Client: The target is Vibrio enterobactin synthase component D: MSFPSFTRVANPATEAFSGPLSGFIKNATFWQHAHRPVIMSRCEFAREQFEPSFFEALGVRFVPSIRAAVPKRQAEFLVGRYLSQSAMAMFEPGVSCGGFELPIGEHRCPIWPSHLMGSISHSERMAFSVVMNKPLARRGFLGIDAEGIVTEDNAECLREYVLREEDRQYLKTVDLADNVLLTLVFSAKEALFKATYPYIGAYFGFELARVMFIDVEKRCIGLALTPEFQLETGISDTFVCHYDWQDNHICSLILQ

The starting minibinder is: FFFPPPSKKLTREEVFEAIDEFLEYLDKEDDLNDDELMAQRIELMKFLKENVEGGVTFAIILW

Modelled complex:
Amino acid sequence: MSFPSFTRVANPATEAFSGPLSGFIKNATFWQHAHRPVIMSRCEFAREQFEPSFFEALGVRFVPSIRAAVPKRQAEFLVGRYLSQSAMAMFEPGVSCGGFELPIGEHRCPIWPSHLMGSISHSERMAFSVVMNKPLARRGFLGIDAEGIVTEDNAECLREYVLREEDRQYLKTVDLADNVLLTLVFSAKEALFKATYPYIGAYFGFELARVMFIDVEKRCIGLALTPEFQLETGISDTFVCHYDWQDNHICSLILQ
Amino acid sequence: FFFPPPSKKLTREEVFEAIDEFLEYLDKEDDLNDDELMAQRIELMKFLKENVEGGVTFAIILW
């Protein structure tokens, strides 16, 4: 994982995995930002190795709506909550992962403690979480999105729904394969939706986000809302979305 | 997954409801791999583009 200013830190709770748990969650790593109170985490997971008893073993409350869900959803929820609660515990010395809860809110948004904010994302085999202290003097923007690199066929379909015409013209100048480019832009715009949702409170169209730049060497993509939508929302930032590309996945992070 | 065609363009609240219904379907029925799930997300994006005033569509956030 190669996000700027993050360094790996130990989390002893994950070093104790054995037996069936070690077949389910693999390579769990935690990362601290050098300058800001931010913890990022990631892992691989094998949903076919999931067992419902892992909720208790990992200290994640097995809420009724998730008990009623299919095993795939149960596994994704468990891993996402485990990473998030483990990261939250790193802000509170002496409190274990099981001492935290992260309930399901409106439209399935997690309910973070009032002093924290966070974002969770997963694919069929990867999960990511980022948690930070809320900034005191300004709005914090935090969003993470992980996507498996799409097939050429899905990339072609996504072009119609994700890209503005200006984005389409700009992307011709970027030296990445078409399916990687579409995965990146899609993931980065998804991260932007998550980062702005606490303030906008509504879904908004992909065409309201503009690709400002892509720097392949620095692994970042710049995004901004359209000028009219900036006026409507009061969100005029240019967001620098850093991305990591590993294991046929793109993970996009907005941290501002 | 299929949405019945609406008789009128969707309201903002109905967009929320359509997305929530899709997510509830995934909770109860989803056993798809990433590519298959992306295809389903795209189908919902298409449905929304066709049925929301102004021809716009939306990200389908998997929270």

Consultant: All structures and binding effects here are model predictions, so experiments might show something different.

Client: Round one makes binder substitutions F16H, N33R, R41K and T57M. On the target, F16 rests against H107, A202 and Y203, R41 against E147 and F186, and T57 against Y161.

Consultant: They are predicted to diminish binding. H16 hydrogen-bonds to H107 but leaves A202, K41 keeps the E147 salt bridge but leaves F186, and M57 leaves Y161. Lost packing may be responsible.

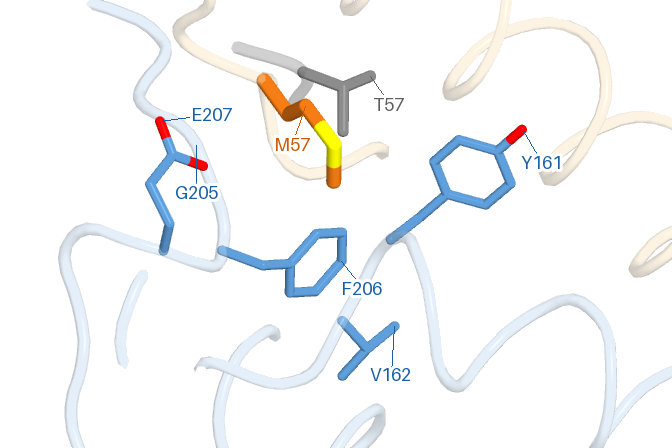
T57M near target Y161 and F206, with the old side chain gray, the new orange and target residues blue. These views use one predicted model apiece and draw its polar contacts as dashes; the discussion ignores those that don't recur across predictions.

Client: What about F16H, I19A, K49F and F58Y? I19 and F58 meet target Y203, and K49 meets Y161.

Consultant: Predicted binding is essentially unchanged, so the parent stays. All four keep their partners, suggesting some tolerance here.

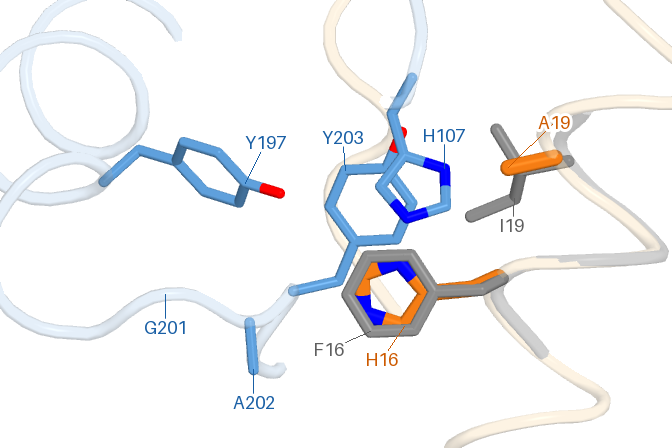
F16H and I19A beside target H107, A202 and Y203.

Client: Next come I19L, R41Y, K46F and T57H. R41 pairs with target E147, while K46 and T57 lie against Y161.

Consultant: These are predicted to diminish binding sharply. Y41 still covers F186, but a neutral ring cannot form the salt bridge, a plausible cost. H57 also trades Y161 for G205.

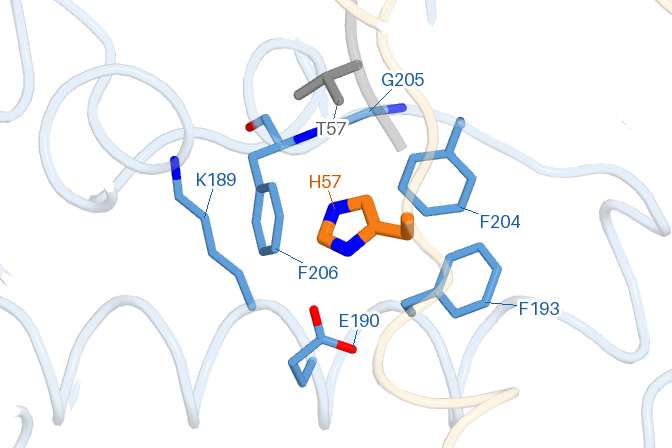
T57H near target G205 and F206, with the old binder overlaid on the new pose.

Client: And E24D, N33D, M45I and I61P? E24 grazes target R108 and N33 grazes E124. M45 contacts L158, Y161, F186 and F206, and I61 contacts E190, F193 and K194.

Consultant: The set is predicted to boost binding and becomes the parent. D24 forms a salt bridge with R108, while I45 and P61 touch fewer residues. The new charge pair may help, and proline may stiffen the binder's tail.

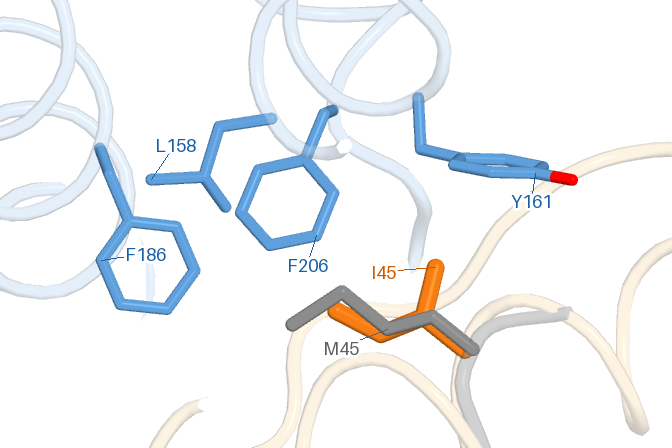
M45I among target L158, Y161, F186 and F206.

Client: From that parent, what about L26F, D33E, D34E and M38Q? D34 hydrogen-bonds with target E124, and M38 sits among V150, N154, L158 and F186.

Consultant: The models expect them to diminish binding greatly. E34 loses the E124 hydrogen bonds but stays near its like charge. Q38 bonds to G148 and N154 but abandons L158 and F186, which probably prefer a nonpolar neighbor.

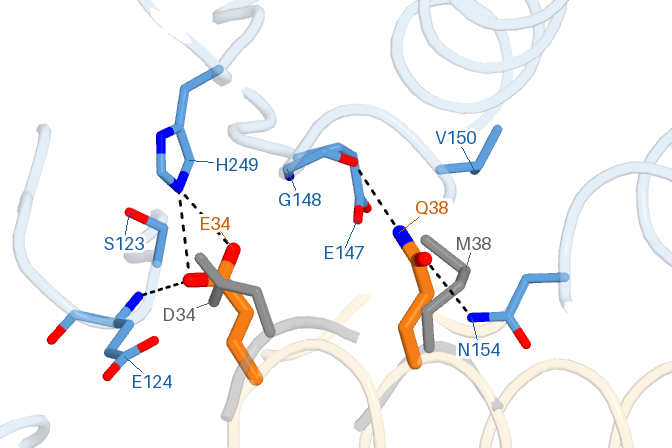
D34E and M38Q near target E124, G148, V150 and N154.

Client: How do K49P, F58Y, I60L and L62S fare? K49 touches target Y161, F58 touches Y203 and F204, and the backbones of I60 and L62 bond to E190 and K194.

Consultant: They are predicted to diminish binding severely. Those contacts survive, and S62 adds a bond to D145, so they explain little. Proline, lacking a backbone NH, may disrupt the second helix.

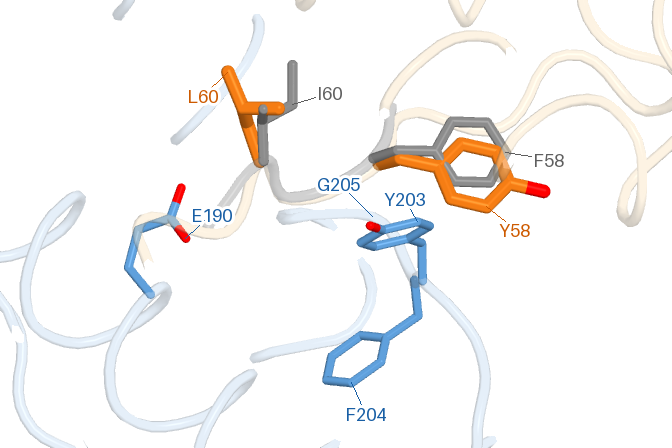
F58Y and I60L near target E190, Y203 and F204.

Client: Then L23A, L26E, R41L and K46R? L23 lies on target R108, K46 on Y161, and R41 now bridges E147 and E190.

Consultant: Again the prediction is sharply diminished binding. R46 adds a hydrogen bond to Y161, but L41 forfeits both salt bridges, probably leaving those acids without a countercharge.

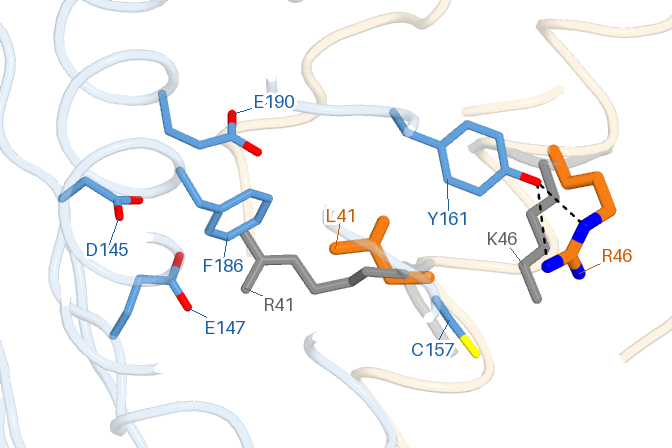
R41L and K46R near target E147, Y161, F186 and E190.

Client: What of L23F, I42V, L62A and W63Y? I42 meets target N154, C157 and L158, and W63 nestles among R108, C109, P110, F193, K194 and Y197.

Consultant: Expect them to diminish binding. V42 loses N154, and Y63 shifts toward R73 and H122 while keeping R108. Tryptophan's broader ring probably fills the original pocket better.

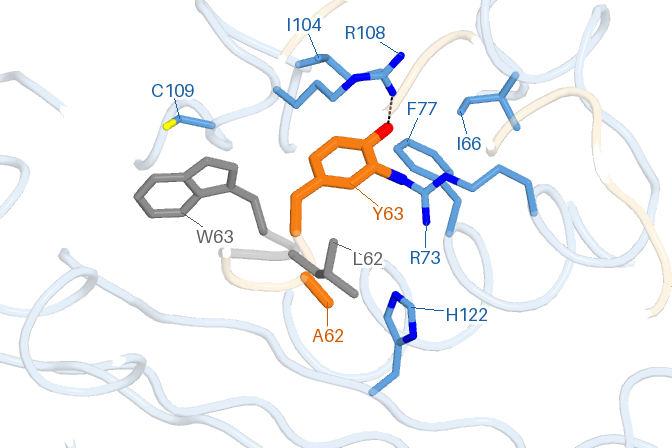
W63Y and L62A near target R73, R108 and H122.

Client: Consider F16N, D27G, T57N and L62Q. D27 forms salt bridges with target R73 and R108, and T57 hydrogen-bonds along G205 to E207.

Consultant: This round is predicted to diminish binding heavily. G27 keeps only its backbone bond to V70, and N57 touches G205 and F206 without hydrogen bonds. Either polar loss could matter.

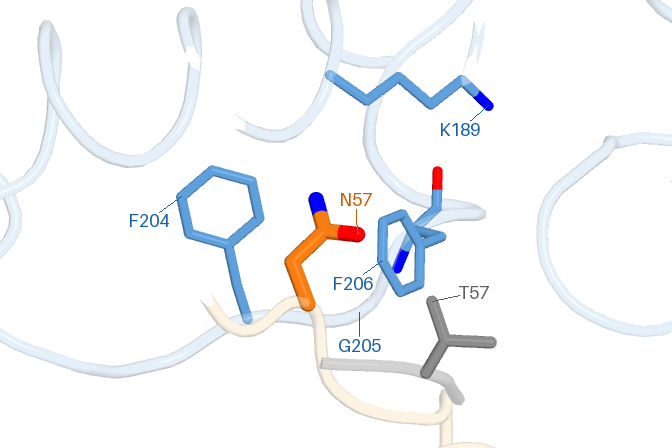
T57N beside target G205 and F206, with the old binder overlaid on the new pose.

Client: And L23I, I45V, K46E and K49F? The last three positions line target Y161, with I45 also reaching F206.

Consultant: Modelled binding diminishes steeply. All three still touch Y161, though the shorter V45 misses F206. That small change hardly explains so large an effect.

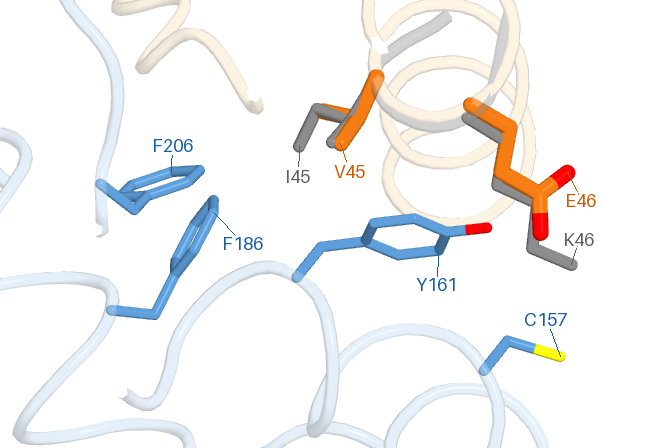
I45V and K46E near target Y161 and F206.

Client: What follows from L23Y, D30Y, K46L and F58Q? D30 contacts target V70 and K72, and F58 leans on Y203 and F204.

Consultant: The prediction is diminished binding. Y30 loses the hydrogen bond to K72's backbone, and Q58 leaves both rings for F206. That aromatic patch probably prefers an aromatic partner.

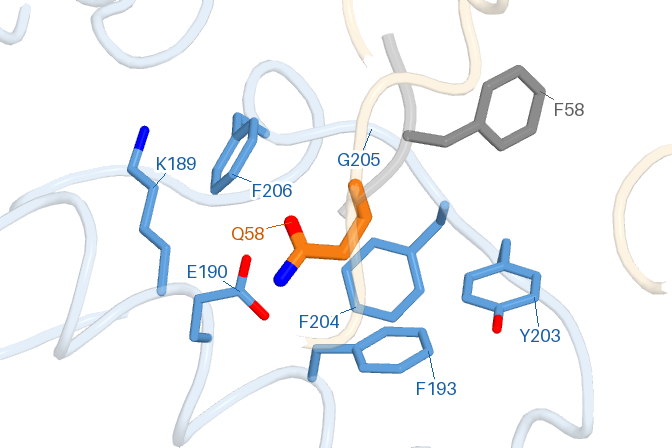
F58Q near target Y203, F204 and F206.

Client: Now D27N, D31E, A39L and I42W. D27 pairs with target R73 and R108, and I42 fits against N154, C157 and L158.

Consultant: Together they are predicted to diminish binding substantially. N27 hydrogen-bonds to R73 but lacks the charge for salt bridges. W42 keeps only L158, perhaps being too bulky.

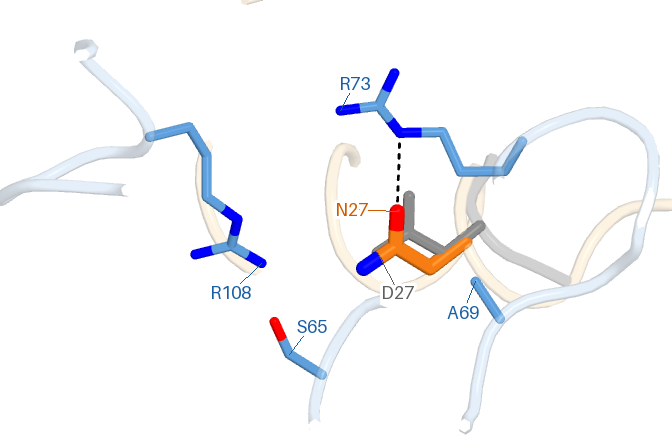
D27N near target A69, R73 and R108.

Client: What about D27L, E29R, I42L and F58T? D27 engages those arginines, E29 skims target K72, and F58 covers Y203 and F204.

Consultant: Predicted binding diminishes drastically. L42 keeps its partners, but L27 touches the arginines without balancing their charge, and T58 leaves the aromatic patch. Both losses plausibly contribute.

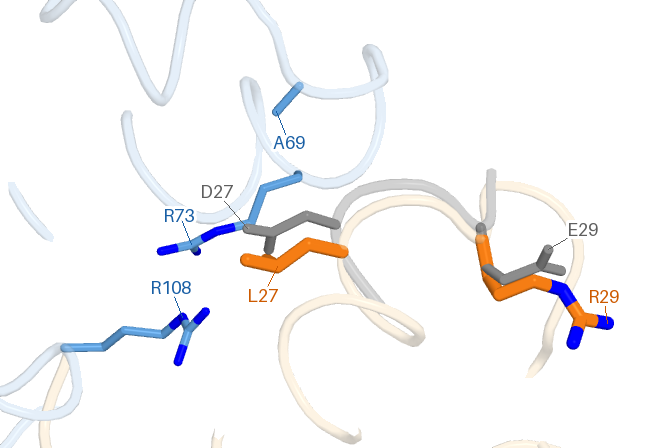
D27L and E29R near target A69, R73 and R108.

Client: And D35S, A39K, I42M and K46F? D35 contacts target T151 and N154, I42 also meets N154, and K46 meets Y161.

Consultant: These are expected to diminish binding. S35 loses T151, M42 exchanges N154 for F186, and F46 stays on Y161. The second helix may sit less snugly.

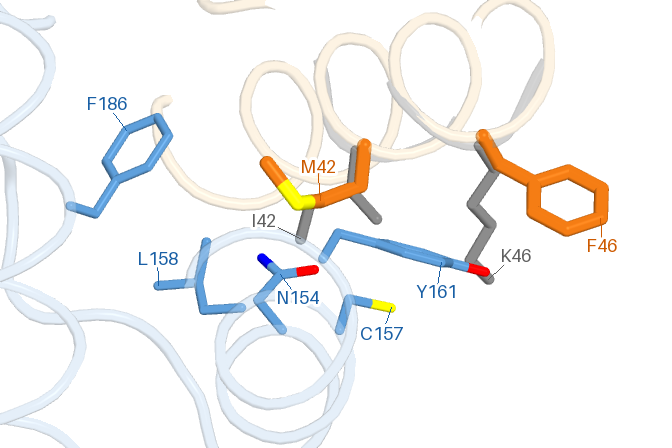
I42M and K46F near target C157, L158, Y161 and F186.

Client: How about D20E, L23E, D27G and A39G? D20 hydrogen-bonds to target H107, while L23 and D27 engage R108.

Consultant: The models have them diminishing binding. E20 swaps H107 for a salt bridge to R108, perhaps partly offsetting the bridges G27 loses. Glycines may also loosen the helices.

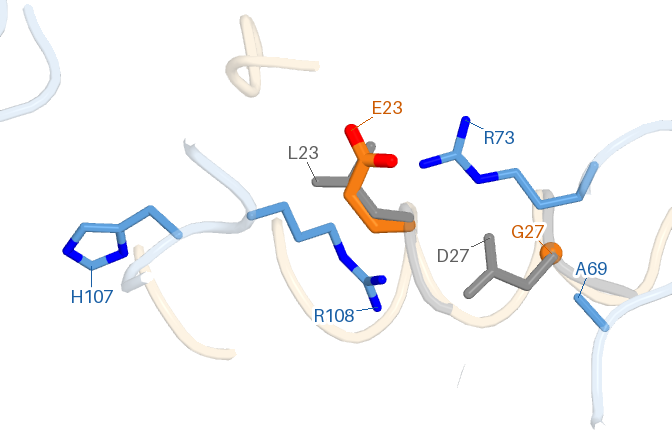
D27G and L23E near target R73, H107 and R108.

Client: Take E29Q, D30E, F58Y and A59I. E29 and D30 lie by target V70 and K72, F58 on Y203 and F204, and A59 on F193 and F206.

Consultant: The combination is predicted to boost binding and becomes the parent. I59 additionally packs against E190, F204 and G205, E30 against K72, and Y58 keeps both rings. Isoleucine plausibly fills space alanine leaves empty, though no variant isolates it.

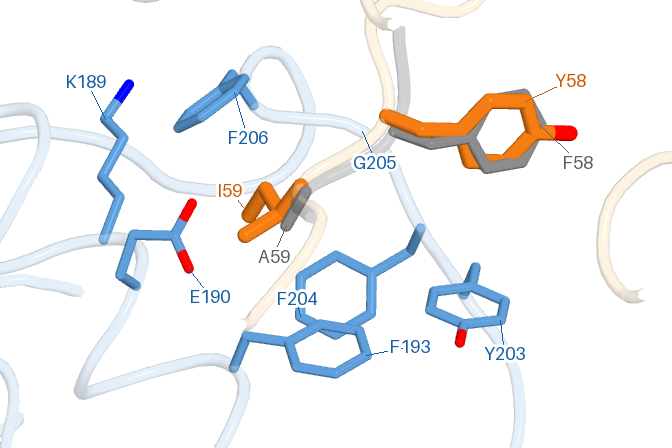
A59I and F58Y among target E190, F193, Y203, F204 and F206.

Client: Then D27F, D35E, R41H and I59M? D27 bridges target R73 and R108, R41 bridges E147 and E190, D35 bonds to T151 and N154, and I59 sits by F193.

Consultant: They are predicted to diminish binding. E35 keeps its bonds and M59 most of its packing, but F27 and H41 lose their salt bridges, the likelier cause.

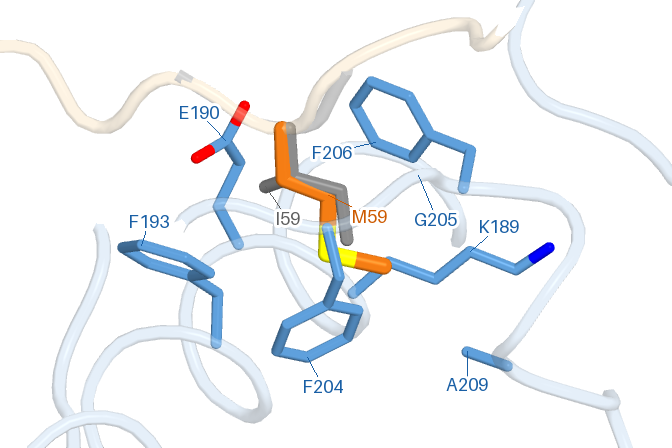
I59M near target K189, F193, F204 and F206.

Client: Which design comes out best?

Consultant: The one carrying E24D, N33D, M45I and I61P, then E29Q, D30E, F58Y and A59I, with a confidently predicted interface: FFFPPPSKKLTREEVFEAIDEFLDYLDKQEDLDDDELMAQRIELIKFLKENVEGGVTYIIPLW

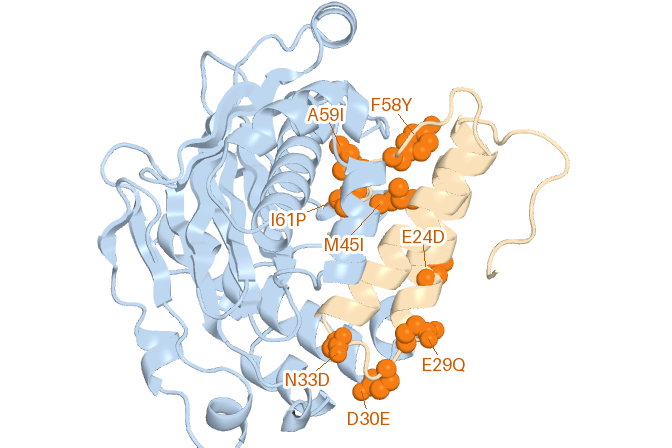
The final complex, target pale blue and binder pale orange, with side chains changed from the start as orange spheres.

Client: So what does this target want?

Consultant: Substitutions come in groups, so individual roles are inferred. The predictions favor matched charges: binder D24 and D27 facing the target's R73 and R108 patch, and R41 facing E147 and E190. They favor nonpolar M38, I42 and I45 along target L158, Y161 and F186. In the binder's tail, they favor T57 for hydrogen bonds, an aromatic at 58 against target Y203 and F204, and I59, P61 and W63 around target F193. They disfavor neutralizing binder positions 27 or 41, a polar residue at 38, excess bulk at 42, proline at 49 and a smaller ring at 63.